The target is the NB-ARC domain of putative late blight resistance protein homolog R1A-3, from Solanum demissum.

Target sequence: RMNEEIVGFEDVIENLRKKLLSETKGQDVISIHGMPGLGKTTLANRLYSDRSVVSQFDICAQCCVSQVYSYKDLLLSLLRDAIGDESGSRELPDNELADMLRKTLLPRRYLILVDDVWDNSAWDDLRGCFPDVNNRSRIILTTRHHEVAKYASVHSDPLHLRMFYEDESWKLLEKKVFGEQSCSPLLKDVGLRIAKLCGKLPLSIVFVAGTLSEMEKEVEC

Starting minibinder sequence: NMLSDMKMMHRMLLSMLKNRKDPEAEALKQRHRDLLREVEAAEAAGDDDEEREESLKRGTQAAIMDTAMYYANQ

Structure prediction before any mutation:
């Protein structure tokens, strides 16, 4: 499929890969924080699906927290990934589901992705399920809140995800508007100015590029 | 010319939001209209005030981002 190429953050990805694969024996939480629109979830998913990373772990599981969450749904999501079948599990009390998860993870080197954590209490609810037995298990956590990232960090400092550099912004805009076709020098100058107005935020660039691409069909642009 | 680029952007986004009637969309349209009028006033005055232009740029960037977030949540 699909996201055949993701533009930007190559230096950040390499840094985070090194942290995930480091020799630090204890459980480590690699927290990524930054303003909305930077692509924290996309970045985390690139790492979570990276073959060189995934191959080093016995078990991988993920959940998305969001501002309003069901603790039971988070546990079921993690258990589904960890053991593959949650038949009958919804009837179990939350504490039994948490205990099942902890027992499943205990003997294994795990990689957990906890996406979109909004506050410290959400992290507190989950972290008890993630045993630390000095087997180099890792957790990737994304949040828009620096305080949450700092609170969850163990060995690694929180990563403040930067804005795109100008060349990254242009490359993303160029790809989304023109695809594989070359861009004339006149359109490049206008495109660079538009990328600047987008504030070097990937979400803004993708949105504006989509709008421009639709208008291009009408020849007026 | 930055003011000309801002005009184009606000007009384009107002056109996109034209048929959206929910309160959030109406608030976004009003923000774009207000910024567009300010940009037009600055352009008409021939004003070379760098602080005014930078303020308008920041407002335009914020409005673009909020509009992008609006559509992302649809």

Every structure and outcome here is a computed view of the interface, not a laboratory measurement.

Problem: Tell me plainly whether Asp5→Ala/Lys21→Arg helps or harms the starting binder's predicted binding.

Solution: It harms it badly. Asp5, on binder helix 1, forms a salt bridge with target Arg193 that alanine cannot make, while binder loop residue Lys21 has no lasting partner. The variant cannot be placed reliably on the target. The lost charge pair is a plausible cause, though neither mutation is tested alone. The starting design remains the reference, the best so far, against which each variant is judged.

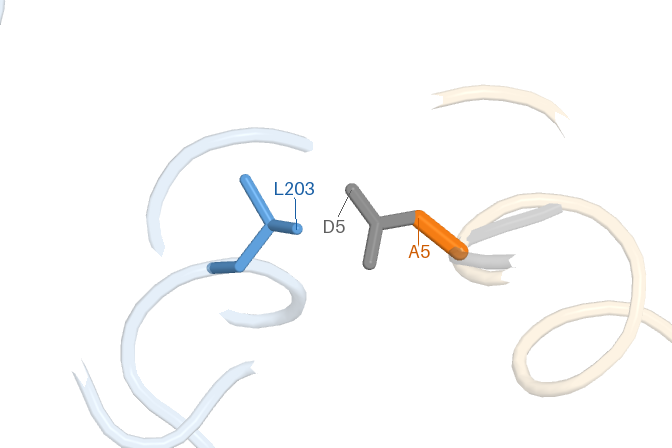
Binder Asp5→Ala with target Leu203, the old binder laid onto the new pose; close-ups show the old side chain in gray, the new in orange and target residues in blue. Each close-up shows one of several predicted models, with close polar atoms joined by dashes; the discussion ignores those that don't recur across predictions.

Problem: Pick the right word for the Met2→Leu variant's predicted binding: stronger or weaker?

Solution: Stronger. Met2, near the start of binder helix 1, rests against target Leu197, whereas leucine only grazes it. Leucine is also hydrophobic and suits a helix, but the contacts do not explain the gain. This variant becomes the reference.

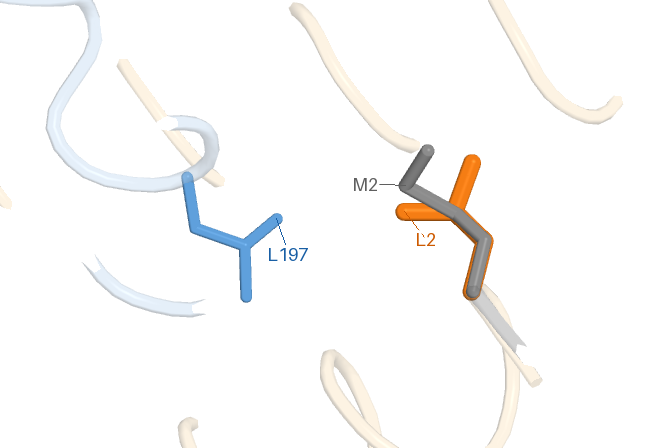
Binder Met2→Leu beside target Leu197.

Problem: Does Leu2→Met/Asp5→Ser/Lys57→Met leave modelled binding unchanged?

Solution: No, modelled binding goes up. The restored Met2 lies against target Arg193 and Leu197. Ser5 replaces the salt bridge to Arg193 with a hydrogen bond, and the backbone of binder Asn1 now bonds to that arginine too. On binder helix 3, Lys57 only brushes target Leu197, while Met57 settles against target Lys196. Removing a positive charge near that lysine may help, but no single mutation can take the credit. All three are carried forward.

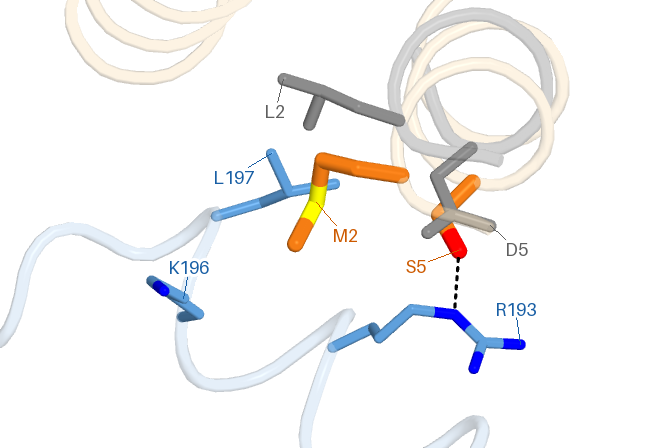
Binder Asp5→Ser and Leu2→Met with target Arg193, Lys196 and Leu197.

Problem: True or false: Ala68→Asn/Tyr71→Val/Ala72→Arg strengthens predicted binding to the target.

Solution: False; predicted binding gets weaker. On binder helix 3, Ala68 fits against target Leu203 and Phe207; asparagine keeps the Phe207 contact and hydrogen-bonds to the Leu203 backbone. Val71 still meets Phe207, and position 72 hardly reaches Leu203 either way. Binder helix 1 also changes partners, with Met8 leaving target Ile194 and Met16 leaving target Thr211. A larger, polar residue at 68 may suit this hydrophobic patch poorly, though it is not tested alone. The reference stays.

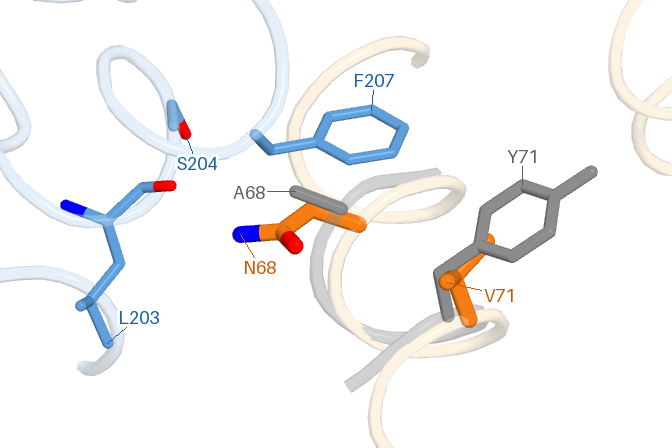
Binder Ala68→Asn and Tyr71→Val with target Leu203, Ser204 and Phe207.

Problem: Explain what Leu13→Phe/Thr60→Val does to the binder's computed binding.

Solution: It leaves computed binding about the same. Position 13, on binder helix 1, contacts target Phe207 as either leucine or phenylalanine. On helix 3, Val60 sits more fully against target Leu197 than threonine does. Helix 1 gains contacts with target Cys221, but binder Met12 loses target Leu212, so gains and losses may cancel. Neither mutation is kept.

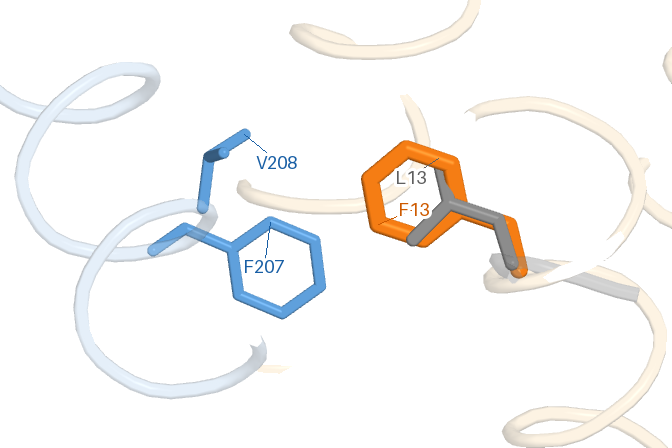
Binder Leu13→Phe with target Phe207 and Val208.

Problem: Tell me plainly whether Met6→Tyr/Met69→Tyr is expected to help or harm binding.

Solution: It is expected to harm it greatly. In the reference, Met6 on binder helix 1 touches target Leu197, and Met69 on helix 3 touches target Leu203. With both tyrosines, no dependable bound arrangement emerges. Flexible methionines may mould around these leucines where rigid rings cannot, although either mutation could be responsible. The reference is unchanged.

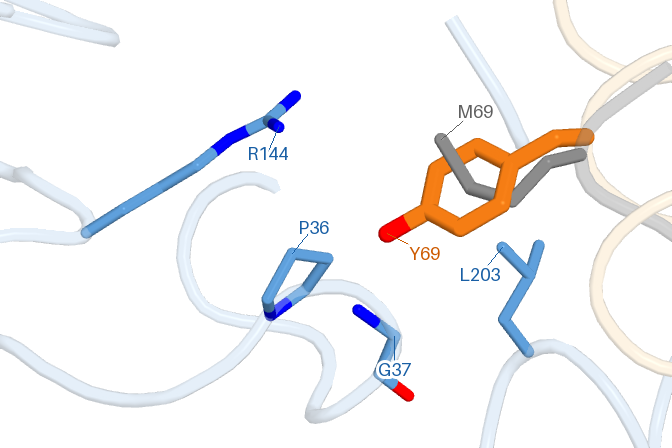
Binder Met69→Tyr with target Pro36, Gly37, Arg144 and Leu203.

Problem: Pick the right word for the Asn1→Ser/Met16→Lys variant's modelled binding: stronger or weaker?

Solution: Slightly stronger. Lys16, on binder helix 1, preserves methionine's contacts with target Phe207 and Thr211 and adds a salt bridge to target Glu214. Lysine's hydrocarbon stem and charged tip seem well suited to a hydrophobic patch with an acidic edge. Binder residue 1 bonds to target Arg193 through its backbone both before and after. The salt bridge is a likely but unproven explanation, and both mutations enter the reference.

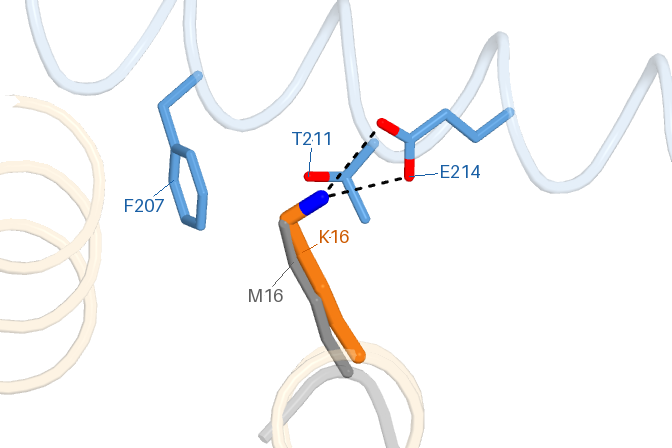
Binder Met16→Lys with target Phe207, Thr211 and Glu214.

Problem: Does Thr60→Ile/Met65→Val leave predicted binding unchanged?

Solution: No, predicted binding goes down a little. On binder helix 3, Ile60 leans on target Leu197, which threonine only skims, and Val65 keeps methionine's contact with target Leu201. Other contacts form around Leu197, but binder Met2, Met9 and Gln61 lose target Lys196, Ile194 and Gly199, respectively. These side chains branch close to the backbone and may nudge the helices out of their earlier fit. The reference stands.

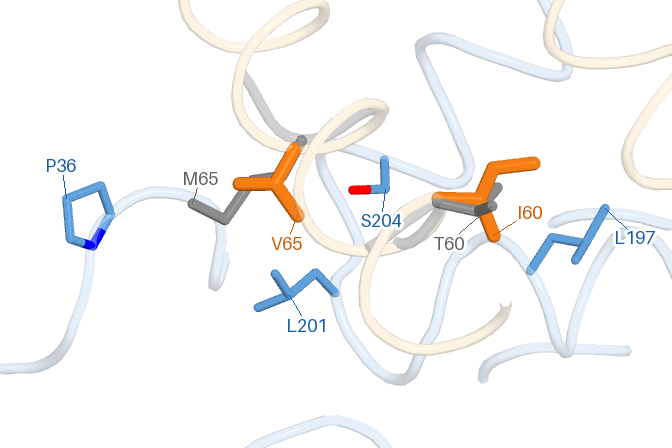
Binder Met65→Val and Thr60→Ile with target Pro36, Leu197, Leu201 and Ser204.

Problem: True or false: Ser1→Asn strengthens computed binding to the target.

Solution: False; computed binding is essentially unchanged. Either residue at the binder's tip hydrogen-bonds to target Arg193 through the backbone, so the side chain seems to matter little. This reversal also suggests that Lys16 supplies the small gain of Asn1→Ser/Met16→Lys. The reference keeps Ser1.

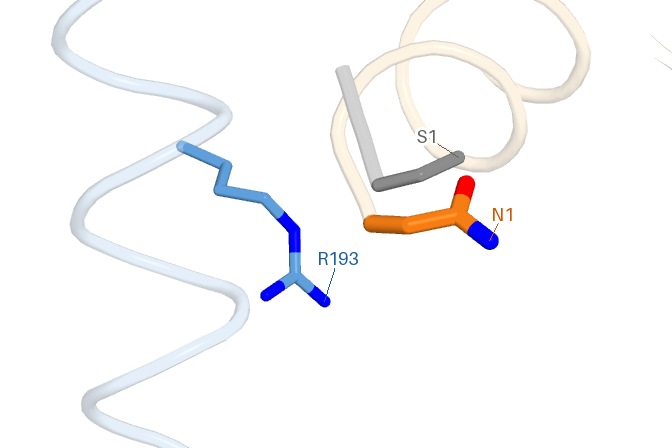
Binder Ser1→Asn beside target Arg193.

Problem: Explain what Met65→Ala does to the binder's predicted binding.

Solution: It enhances predicted binding slightly. Met65 on binder helix 3 presses against Leu201 in a target loop, whereas alanine only skims target Leu201 and Ser204. Reduced contact does not itself explain a gain. Perhaps a small, helix-favoring residue lets the binder sit more comfortably beside the loop. Ala65 joins the reference.

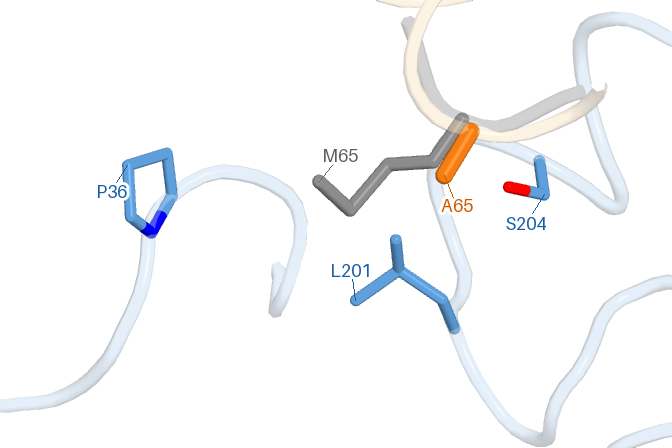
Binder Met65→Ala with target Pro36, Leu201 and Ser204.

Problem: Tell me plainly whether Met9→Leu/Ala68→Met helps or harms modelled binding.

Solution: It harms it. Met9 on binder helix 1 reaches target Ile194 and Val208, but the shorter, branched leucine meets target Leu197 instead. Met68 adds target Ser204 to alanine's partners, Leu203 and Phe207, while its binder neighbor Met69 loses Leu203. Lost reach at 9, crowding at 68 or both could account for the decline. Neither mutation is retained.

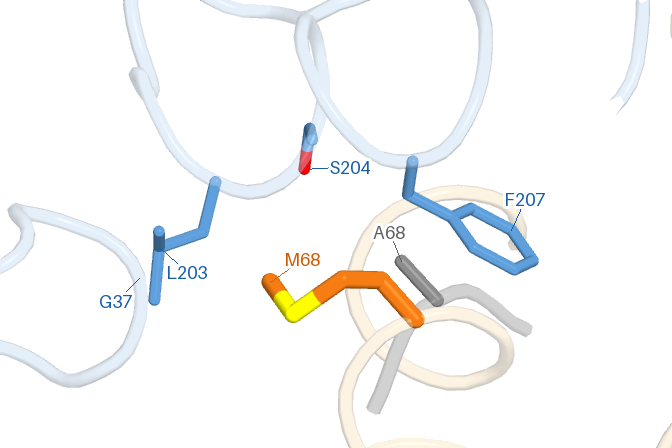
Binder Ala68→Met with target Gly37, Leu203, Ser204 and Phe207.

Problem: Pick the right word for the Met2→Leu/Gln61→Tyr/Tyr71→Ile variant's predicted binding: stronger or weaker?

Solution: Much weaker. In the reference, Gln61 on binder helix 3 hydrogen-bonds to the backbone of target Lys196 and lies against Leu197 and Gly199. Binder Met2 spans target Arg193, Lys196 and Leu197, and binder Tyr71 meets target Phe207. The variant's placement is too uncertain to assign contacts. Since Leu2 is favorable in an earlier background, suspicion falls more on the other mutations, especially a bulky ring replacing glutamine's amide. The reference holds.

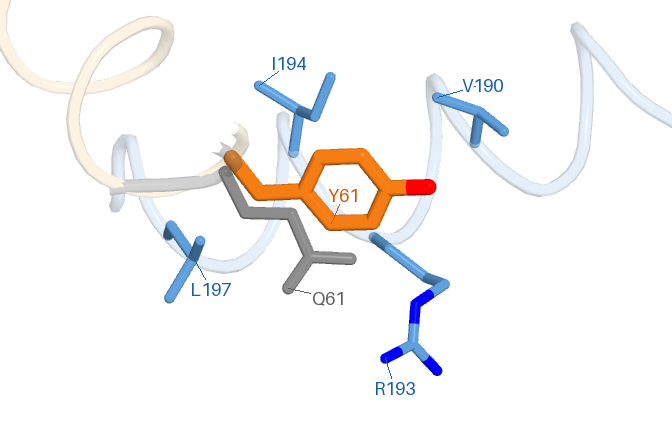
Binder Gln61→Tyr with target Val190, Arg193, Ile194 and Leu197, the old binder laid onto the new pose.

Problem: Does Arg20→Gln leave computed binding unchanged?

Solution: Yes, more or less. Position 20 lies in a binder loop, and neither residue engages the target consistently, which probably explains why losing the charge matters little. Binder Met57 and Met69 lose touch with target Lys196 and Pro36, respectively, at no evident cost. The reference keeps Arg20.

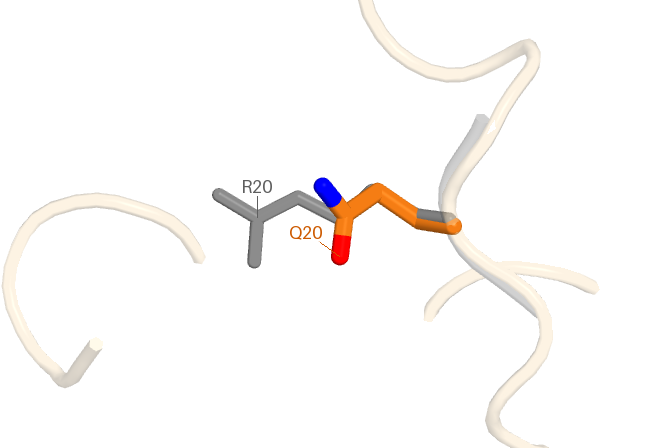
Binder Arg20→Gln, with no target residue near enough to draw.

Problem: True or false: Ala65→Ser strengthens modelled binding to the target.

Solution: False; modelled binding stays about level. Like alanine, serine makes only glancing contact with target Leu201 and Ser204, and its hydroxyl gains no hydrogen bond to the target. Binder Ala72 picks up target Leu203, while binder Ser1 and Ser5 lose their bonds to target Arg193. Either small residue appears acceptable, and Ala65 stays.

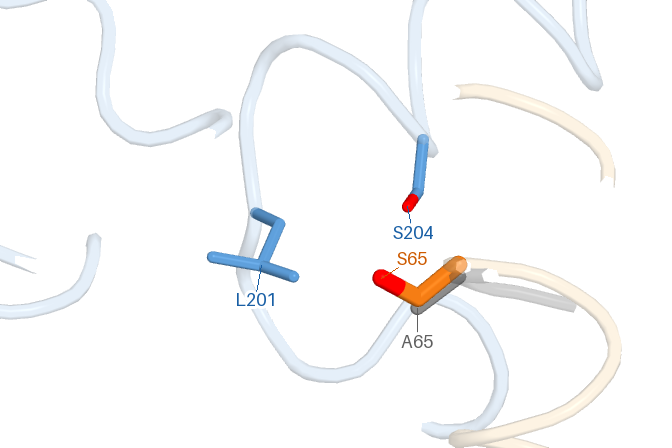
Binder Ala65→Ser with target Leu201 and Ser204.

Problem: Explain what Met57→Leu does to the binder's predicted binding.

Solution: It leaves predicted binding about equal. This helix 3 residue trades target Lys196 for neighboring Leu197. Binder Met9 also gains Leu197 as binder Met6 loses it, and the bond from binder Ser1 to target Arg193 disappears. One nonpolar contact seems able to stand in for another here. The reference keeps Met57.

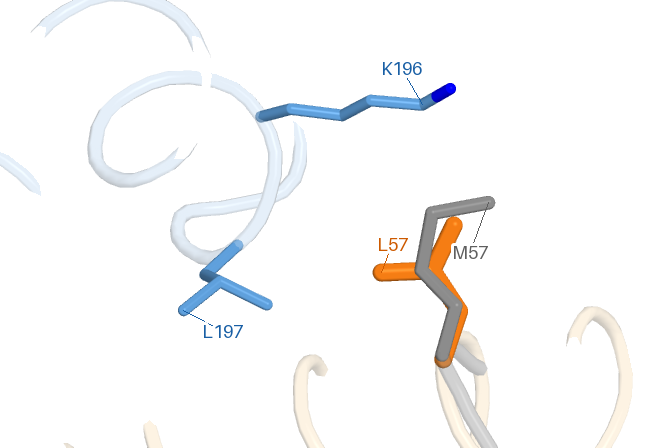
Binder Met57→Leu with target Lys196 and Leu197.

Problem: Tell me plainly whether Ser5→Ile helps or harms expected binding.

Solution: It probably harms it, though the prediction leaves some doubt. Ser5 on binder helix 1 hydrogen-bonds to target Arg193. Isoleucine instead nestles against target Arg193, Ile194 and Leu197, and the backbone bond from binder Ser1 to Arg193 is also lost. Those bonds vanish harmlessly with Ala65→Ser, so isoleucine's bulk may matter as well. Ser5 remains in the reference.

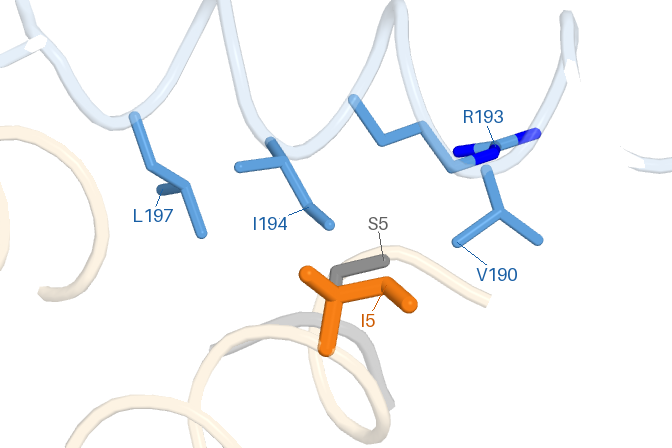
Binder Ser5→Ile with target Val190, Arg193, Ile194 and Leu197.

Problem: Pick the right word for the Ala68→Trp variant's computed binding: stronger or weaker?

Solution: Far weaker. Ala68 on binder helix 3 tucks against target Leu203 and Phe207, and with tryptophan there the binder finds no convincing position. The helix probably lies too close to the target to admit a large ring. That reading also fits the poorer variants containing Asn68 and Met68. The reference keeps alanine.

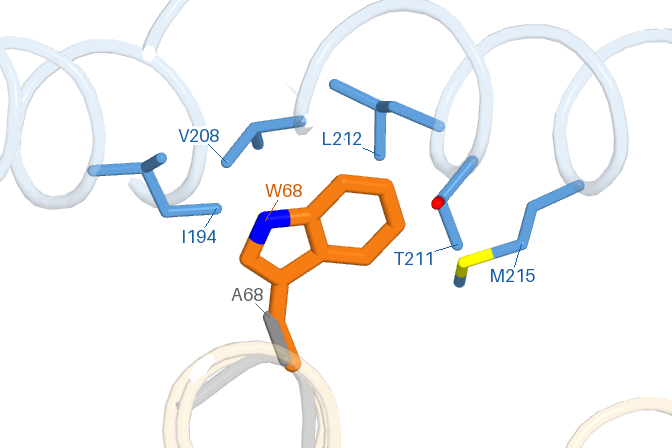
Binder Ala68→Trp with target Ile194, Val208, Thr211, Leu212 and Met215, the old binder laid onto the new pose.

The best design overall is the reference reached with Met65→Ala. It differs from the start by Asn1→Ser/Asp5→Ser/Met16→Lys/Lys57→Met/Met65→Ala and is predicted to bind far better, with a confidently modelled interface.

Final sequence: SMLSSMKMMHRMLLSKLKNRKDPEAEALKQRHRDLLREVEAAEAAGDDDEEREESLMRGTQAAIADTAMYYANQ

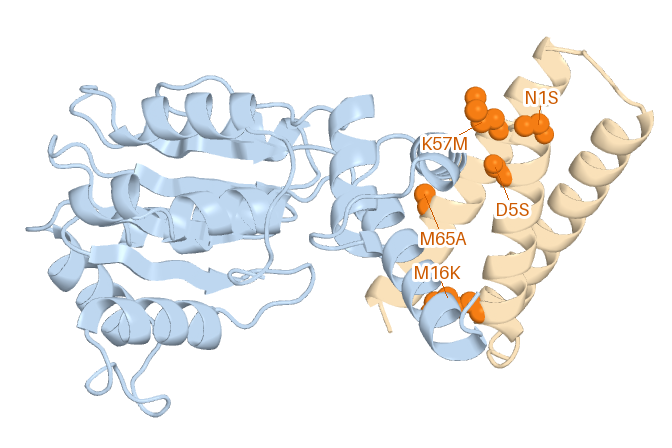
The whole final complex, with the target pale blue, the binder pale orange and side chains that differ from the start as orange spheres.

The predictions favor a mostly hydrophobic face built from two binder helices. On helix 1, Met2 and Met6 cover target Leu197, Met8 and Met9 meet target Ile194, and Met12 reaches target Thr211, Leu212 and Met215. Binder Leu13 joins Thr67, Ala68 and Tyr71 of helix 3 around target Phe207, while binder Ile64 and Met69 cover target Leu197 and Leu203, respectively.

Around this face, the favored design places polar groups where they have partners: Ser5 by target Arg193, Lys16 by target Glu214 and Gln61 by the backbone of target Lys196. Binder position 57 accepts methionine or leucine, position 65 does well with alanine or serine, and position 68 favors alanine. The clearest thing to avoid is bulk at 68, followed more tentatively by a nonpolar residue at 5. Combined mutations also counsel against tyrosine at 6, 61 or 69, leucine at 9 and smaller branched residues at 71. Extra hydrophobic contact alone does not reliably improve predicted binding.